# Fitting a nanobody to ribosomal protein bL21

How does a binder grip a surface that mixes greasy side chains, charged groups and exposed backbone? Each asks for a different partner, and every polar group that gets buried must be repaid for the water it loses. That is the problem posed by this site on large ribosomal subunit protein bL21.

The target: MYAIIKTGGKQIKVEEGQTVYIEKLAAEAGETVTFEDVLFVGGDNVKVGNPTVEGATVTAKVEKQGRAKKITVFRYKPKKNVHKKQGHRQPYTKVTIEKINA

The starting nanobody: QVQLVESGGGLVQPGGSLRLSCVDSRSSSSYPNKNWYRQAPGKERELVAALFPENILVYADSVKGRFTISRDNAKNTVYLQMRDLKPEDTAVYYCNLSGRYYDDDGPWGQGTQVTVSS

The predicted pose of the binder on its target:
């Protein structure tokens, strides 16, 4: 069984026991977060949201808060490499999916 | 300017219920996270409940199953429904808004006293 949840403006497929990296939430490590907007439940008994699956939730435990590794953003031109460094690290929250309540 | 107006505090017996309200008199997209904190005498301020965009919820372990955070977007109001109140829930309760992508502390209410005493 899996669910599709919406967080950080993105749709994310999750399964129980899975660790995922999501857009930062202002929650502390060790706290449990509940996603009430479940868009889809897949597996043996499919449930399709309109726009959400009524009564479905996903719970997850916050493992840590962090920042992604620095990335270098390039502008590429066919005849030249044009390169612009940006020292930005995207904030994230690492969570472990505890339960899909469908 | 953003103004938070809290209400619903008071004196209640153990096992009782209260509903706190927090009205943001001017809606602000800069602070999408809705938070309730509390501070009991002699303790640090602690998060009680948070409501993030996309209906993502957090509760302190001490209030899970007893407290419910919710909102009414048409009224720009955030609620904290408190049930099965205990003496240890006695505190000043604060409404707070915070930023989406940053640990940006937005406006705070002035607080509302909740006292649970027989």
């Amino acid at each position: 069984m899996y669910a599709i949840i919406k967080t950080g403006g993105k749709q994310i497929k999750v399964e129980e026991g899975q660790t995922v990296y999501i857009e930062k939430l202002a929650a502390e490590a060790g706290e449990t977060v509940t996603f009430e907007d479940v868009l889809f439940v897949g597996g043996d008994n499919v449930k399709v949201g309109n726009p959400t699956v009524e009564g479905a939730t996903v719970t997850a435990k916050v493992e840590k808060q962090g920042r992604a590794k620095k990335i270098t953003v390039f502008r590429y031109k066919p005849k030249k490499n044009v390169h612009k460094k940006q020292g930005h690290r995207q904030p994230y929250t690492k969570v472990t999916i505890e339960k899909i309540n469908a | 300017q953003v103004q938070l107006v809290e209400s619903g505090g008071g004196l209640v017996q153990p096992g009782g219920s209260l509903r706190l309200s927090c009205v943001d008199s001017r809606s602000s997209s800069s602070y999408p996270n809705k938070n309730w904190y509390r501070q009991a005498p002699g303790k640090e301020r602690e998060l009680v409940a948070a409501l993030f965009p996309e209906n993502i919820l957090v509760y302190a372990d001490s209030v899970k199953g007893r407290f419910t955070i919710s909102r009414d977007n048409a009224k720009n109001t955030v609620y904290l429904q408190m049930r099965d109140l205990k003496p240890e829930d006695t505190a000043v309760y604060y409404c707070n808004l915070s930023g989406r992508y940053y640990d940006d502390d937005g406006p705070w209410g002035q607080g509302t006293q909740v006292t649970v005493s027989s």

Residues are numbered sequentially along each chain, without an antibody numbering scheme. All structures and outcomes here are computed predictions, and real binding may differ.

At the start, the binder's CDR2 loop lies along a target strand. Each candidate makes one mutation in the running best.

## Candidate 1: Glu54Asp

The binder's Glu54, in CDR2, rests against target Lys6 and Thr7 and hydrogen-bonds to the backbone of Gly8 and Gly9. What does Glu54Asp do to target engagement?

Result: Much weaker engagement is predicted.

No reliable pose emerges. Aspartate keeps the charge but is one carbon shorter, probably too short to reach the glycine backbone.

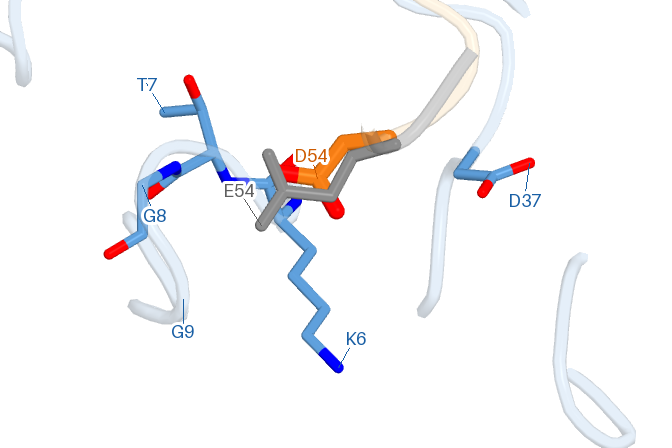
Glu54Asp overlaid on the earlier pose near target Lys6 to Gly9, with the old side chain gray, the new one orange and target residues blue. Each close-up shows one of several predicted models, with close polar atoms joined by dashes; some don't hold up in repeat predictions, and the text doesn't count them.

## Candidate 2: Ile56Pro

The binder's Ile56, also in CDR2, nestles among target Thr7, Leu25 and Phe35. After Ile56Pro, is binding more or less avid?

Result: Far less avid, the prediction suggests.

The binder finds no convincing placement. Proline likely gives up hydrophobic contact and distorts a stretch that pairs with the target's backbone.

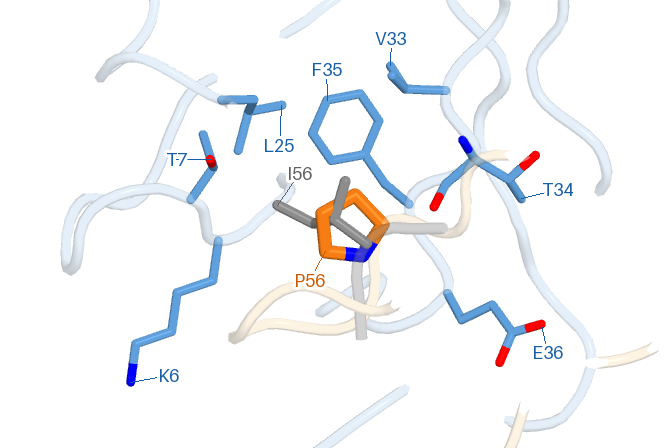
Ile56Pro overlaid on the earlier pose, near target Thr7, Leu25 and Phe35.

## Candidate 3: Asp104Ser

The binder's Asp104, in CDR3, has no lasting contact with the target. How does Asp104Ser stack up against the running best?

Result: Far ahead in predicted binding, so it becomes the running best.

Ser104 makes no lasting contact either, but binder Tyr101 gains a hydrogen bond to target Glu23, and binder Asp103 now sits near the like-charged target Glu28. The benefit seems indirect: shedding a negative charge may help CDR3 settle against an acidic surface.

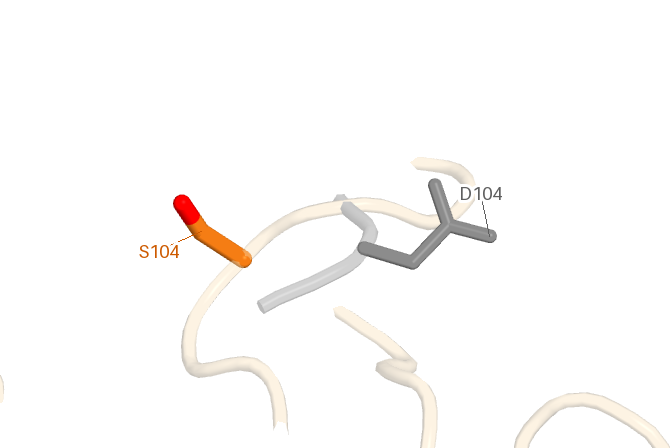
Asp104Ser, with the old binder overlaid on the new pose and no target residue near enough to draw.

## Candidate 4: Glu54Ser

Binder Glu54 still hydrogen-bonds to the target's Gly8 and Gly9 backbone. Does Glu54Ser weaken binding?

Result: Yes, predicted binding drops sharply.

The pose becomes uncertain. Serine can form hydrogen bonds but, like aspartate, presumably cannot span the gap.

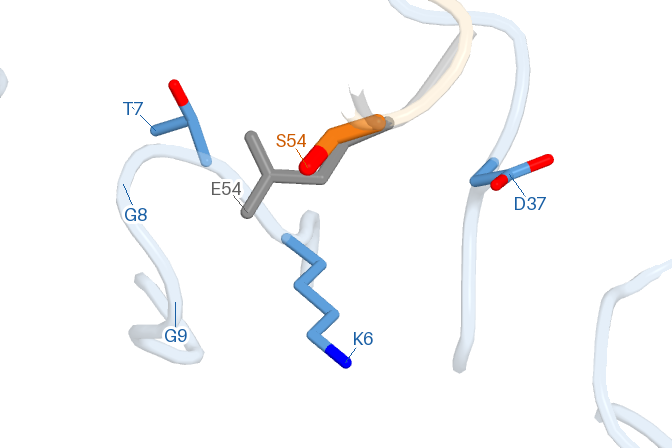
Glu54Ser overlaid on the earlier pose, near target Lys6 to Gly9.

## Candidate 5: Ile56Trp

Binder Ile56 sits against target Thr7, Leu25 and Phe35. What should Ile56Trp mean for engagement?

Result: Probably much weaker engagement, by the prediction.

No dependable pose appears. Tryptophan is hydrophobic too, but its double ring is probably too bulky here.

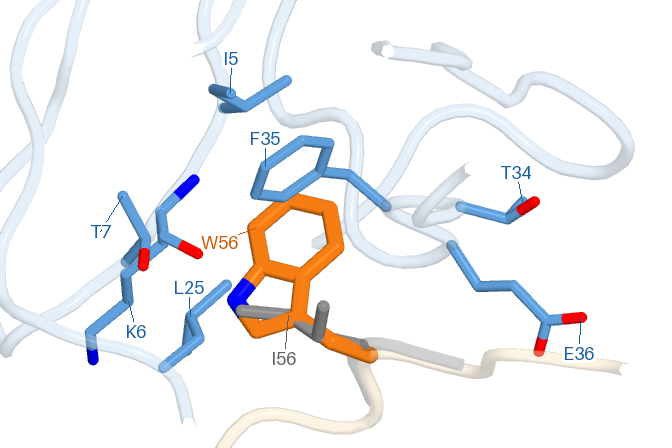
Ile56Trp overlaid on the earlier pose, near target Thr7, Leu25 and Phe35.

## Candidate 6: Leu57Ile

In CDR2, binder Leu57 pairs backbone to backbone with target Thr34 and leans on Glu36. After Leu57Ile, does the binder hold on more or less avidly?

Result: Much less avidly, as modelled.

This isomer yields no trustworthy pose. Branching nearer the backbone might crowd the pairing, but isoleucine usually suits strands, and the contacts leave the loss unexplained.

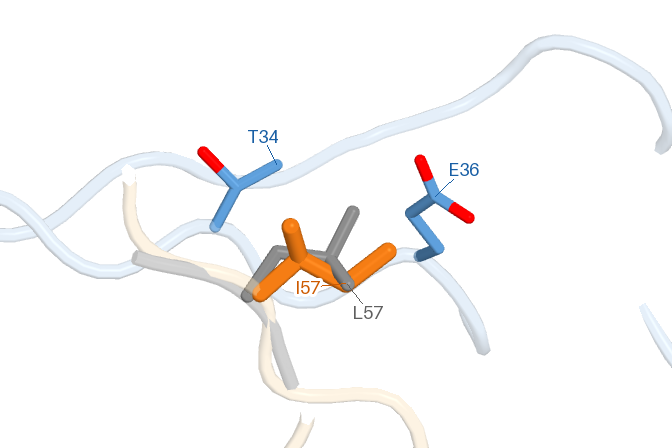
Leu57Ile overlaid on the earlier pose, beside target Thr34 and Glu36.

## Candidate 7: Ile56Ser

Binder Ile56 fills the space between target Thr7, Leu25 and Phe35. Where does Ile56Ser stand against the running best?

Result: Far behind in computed binding.

Again the placement is unresolved. Small, polar serine would leave the greasy patch uncovered. Together with proline and tryptophan, it suggests a need for both hydrophobicity and the right shape.

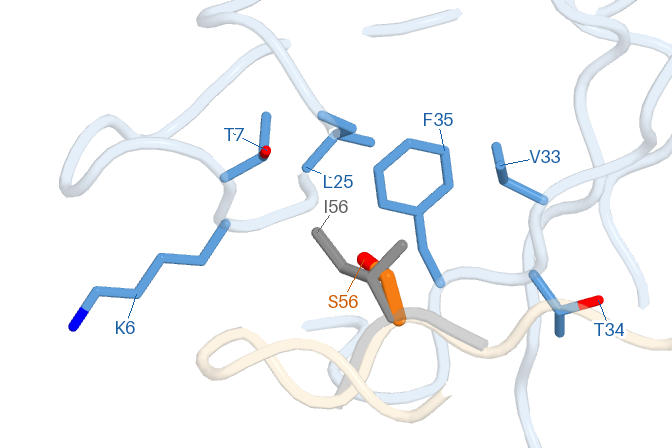
Ile56Ser overlaid on the earlier pose, near target Thr7, Leu25 and Phe35.

## Candidate 8: Phe52Val

The binder's Phe52, in CDR2, covers target Leu25, Ala26 and Ala27. Does Phe52Val weaken binding?

Result: Yes, a large loss is predicted.

No clear binding mode remains. Valine is nonpolar, but likely too small to cover this loop as the ring does.

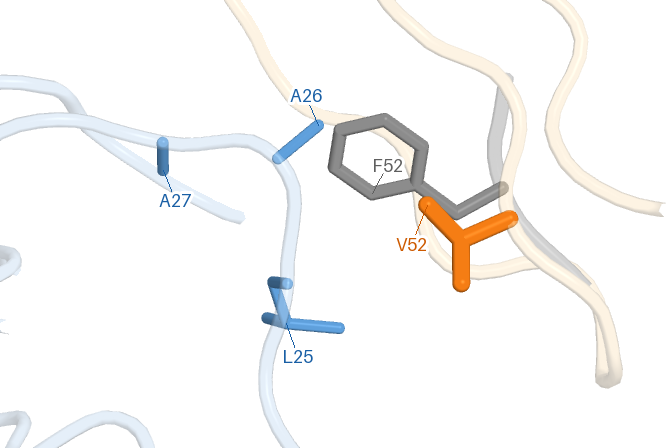
Phe52Val beside target Leu25, Ala26 and Ala27.

## Candidate 9: Asp103Arg

The binder's Asp103, in CDR3, lies close to target Glu28, another negative charge. Predict the consequence of Asp103Arg for engagement.

Result: Much stronger engagement is expected, and this becomes the running best, with Ser104 retained.

Arg103 forms salt bridges with target Glu28 and Glu31, hydrogen-bonds to the Ala26 backbone, and presses against Ala26 and Glu28. Turning repulsion into attraction plausibly explains the gain, even though binder Phe52 loses contact with Ala27.

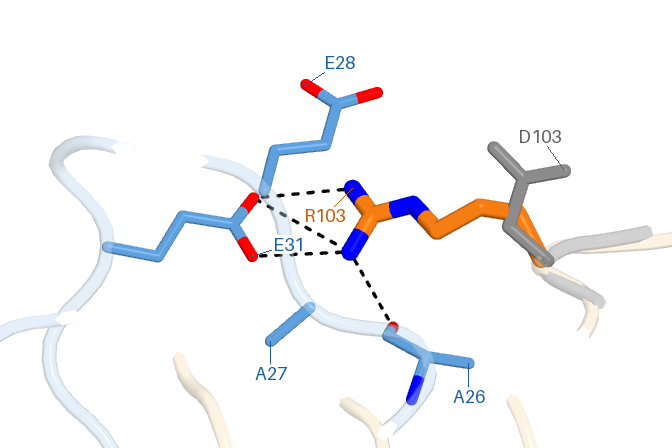
Asp103Arg near target Ala26, Glu28 and Glu31.

## Candidate 10: Arg103Phe

Binder Arg103 now ties together target Ala26, Glu28 and Glu31. After Arg103Phe, is binding more or less avid?

Result: Far less avid, the calculation suggests.

Phe103 touches target Ala26 and Ala27, and binder Tyr101 gains packing against Glu23. Neither appears to repay the lost salt bridges and hydrogen bond.

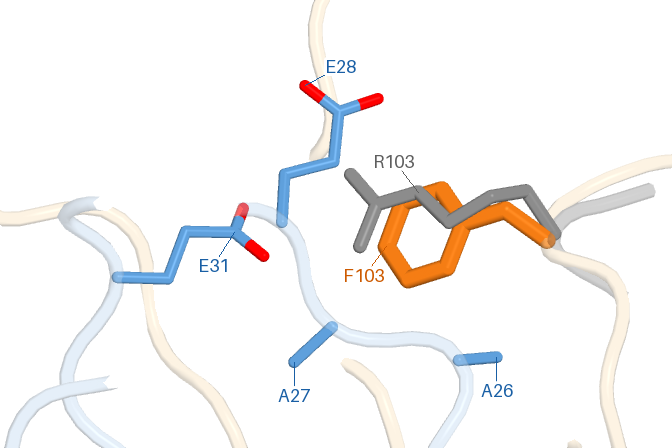
Arg103Phe near target Ala26, Ala27, Glu28 and Glu31.

## Candidate 11: Arg103Leu

Binder Arg103 retains its salt bridges to target Glu28 and Glu31. How does Arg103Leu compare with the running best?

Result: Far behind in predicted binding.

Leu103 contacts only target Ala26, while binder Phe52 regains Ala27. With two nonpolar replacements falling short, arginine's charge and hydrogen bonding look more important than bulk.

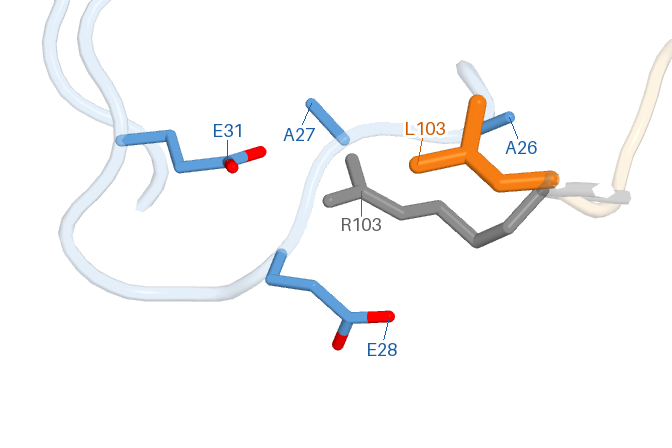
Arg103Leu near target Ala26, Glu28 and Glu31.

## Candidate 12: Phe52Asn

Binder Phe52 currently rests on target Leu25 and Ala26. Does Phe52Asn weaken binding?

Result: Yes, predicted binding is plainly weaker.

Asn52 only grazes Leu25. Binder Leu57 gains packing on target Thr34, but Glu54, Val58 and Arg103 lose theirs on target Lys6, Val33 and Glu28, respectively. As with valine, losing the broad ring seems to unsettle the interface.

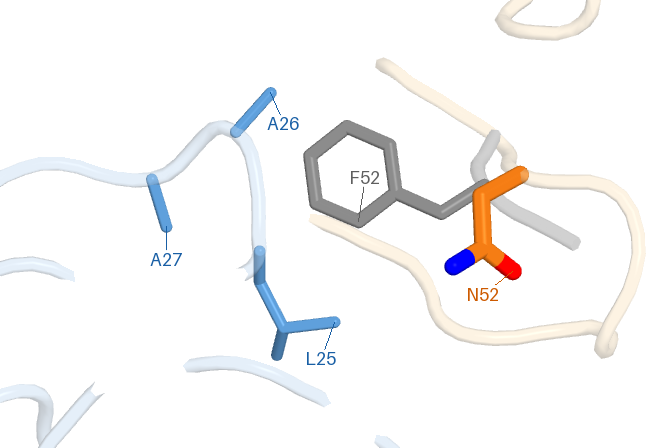
Phe52Asn beside target Leu25, Ala26 and Ala27.

## Candidate 13: Tyr102Ser

The binder's Tyr102, in CDR3, just brushes target Ala26. What does Tyr102Ser do to engagement?

Result: Probably no change in predicted engagement; the running best keeps Tyr102.

Serine makes the same glancing contact, so the ring apparently contributes little.

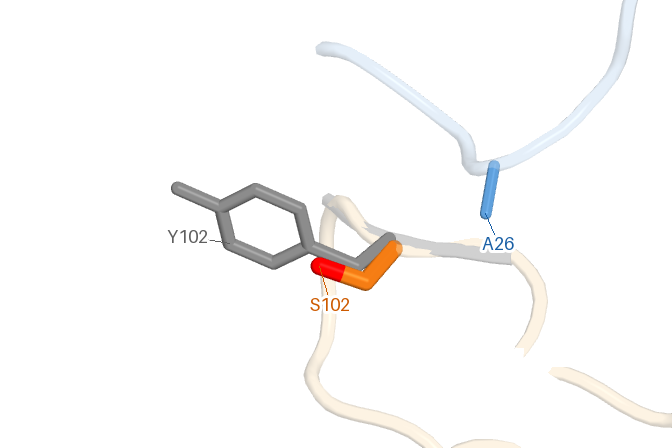
Tyr102Ser beside target Ala26.

## Candidate 14: Val58Thr

The binder's Val58, in CDR2, lies against target Glu31 and Val33. After Val58Thr, is binding more or less avid?

Result: Apparently neither; modelled binding looks unchanged, and Val58 stays.

The similarly shaped Thr58 keeps Val33, loses Glu31 and hydrogen-bonds to the target's Thr32 backbone, while binder Phe52 picks up Ala27. These exchanges seem to cancel.

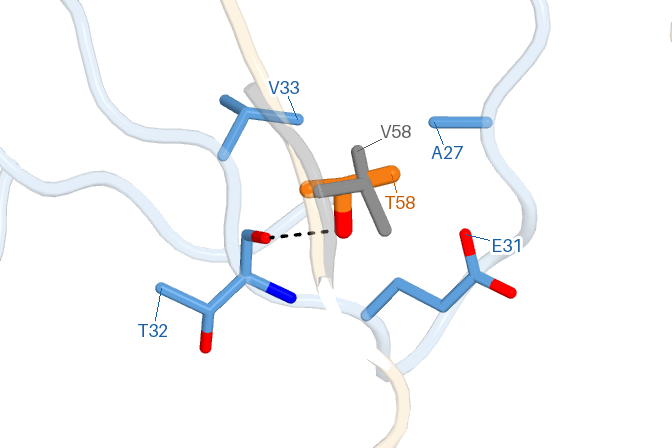
Val58Thr near target Glu31, Thr32 and Val33.

## Candidate 15: Glu54Thr

Binder Glu54 reaches past target Lys6 and Thr7 to the glycine backbone. How does Glu54Thr stack up against the running best?

Result: Far behind on expected binding.

Thr54 merely skims target Lys6, Thr7, Gly8 and Asp37. Binder Phe52 gains Ala27, but Ile56 loses target Thr7 and Tyr101 loses its hydrogen bond to Glu23. All three replacements for Glu54 are shorter, which points to reach.

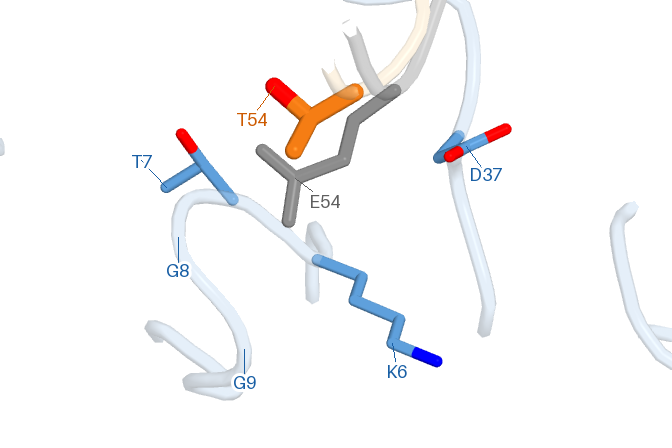
Glu54Thr near target Lys6 to Gly9 and Asp37.

## Candidate 16: Asn55His

In CDR2, binder Asn55 pairs with the backbone of target Glu36, and both touches and hydrogen-bonds to Asp37. Does Asn55His weaken binding?

Result: No, predicted binding looks unaffected, and Asn55 stays.

His55 preserves all these contacts, probably because it too can donate a hydrogen bond.

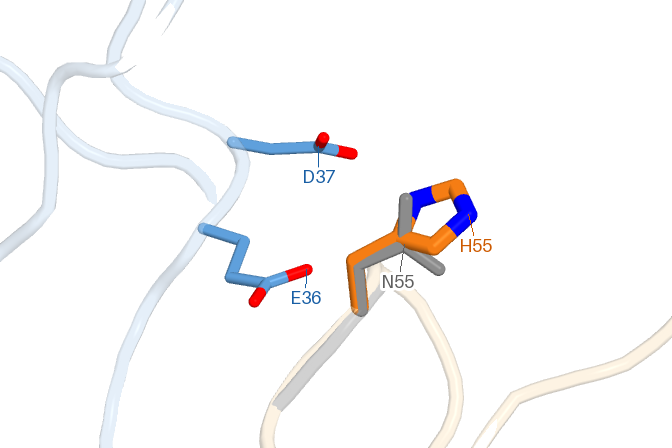
Asn55His beside target Glu36 and Asp37.

## Candidate 17: Val58His

Binder Val58 touches target Glu31 and Val33. Predict the consequence of Val58His for engagement.

Result: Little change is expected, so the mutation is not carried forward.

His58 keeps Glu31 and trades Val33 for a hydrogen bond to the target's Thr32 backbone, while binder Arg103 loses its bond to Ala26. This position appears able to exchange packing for polar contact.

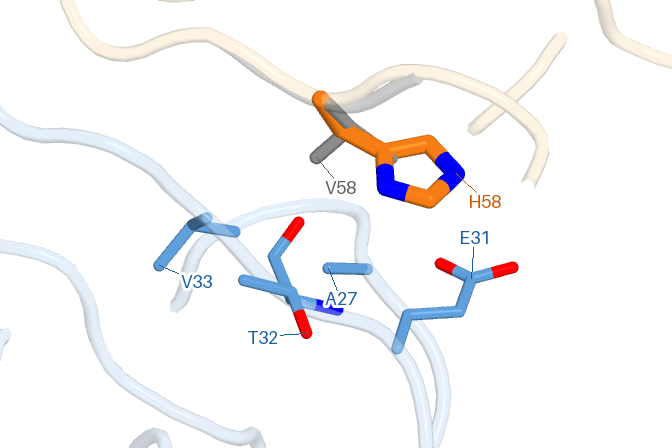
Val58His near target Glu31, Thr32 and Val33.

## What this target wants

The best design is candidate 9, carrying Asp103Arg and Asp104Ser. Its interface is confidently modelled, and its predicted binding is far better than the start's.

Its sequence: QVQLVESGGGLVQPGGSLRLSCVDSRSSSSYPNKNWYRQAPGKERELVAALFPENILVYADSVKGRFTISRDNAKNTVYLQMRDLKPEDTAVYYCNLSGRYYRSDGPWGQGTQVTVSS

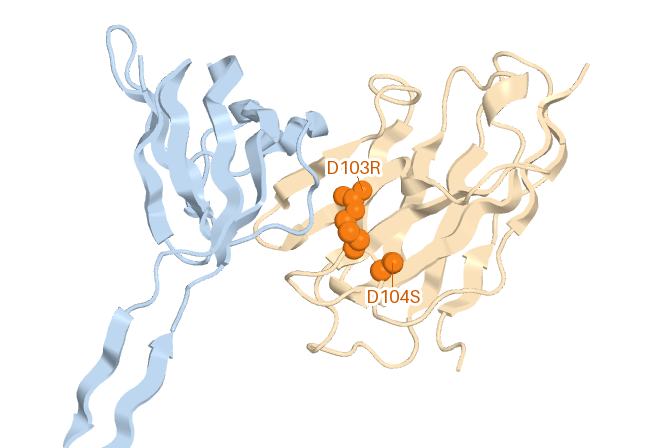
The final complex, with the target pale blue, the binder pale orange and the mutated side chains as orange spheres.

In CDR2, the predictions favor a broad hydrophobic ring at binder position 52 over target Leu25 and Ala26, a glutamate at 54 long enough to reach the Gly8 and Gly9 backbone, and a snug isoleucine at 56 against Thr7, Leu25 and Phe35. Binder positions 55 and 57 pair with the target's backbone, with asparagine or histidine suiting 55 and leucine preferred at 57. Positions 58 and 102 look more forgiving.

In CDR3, they favor arginine at binder position 103, facing target Glu28 and Glu31, and serine over aspartate at 104. Binder Arg100 forms a salt bridge with target Glu23, and Tyr101 hydrogen-bonds to Glu23 while packing on Lys24 and Pro91, though neither binder residue is varied here.

The predictions argue against shortening 52 or 54, reshaping 56 or 57, placing a nonpolar residue at 103, and bringing acidic CDR3 side chains toward the target's glutamates.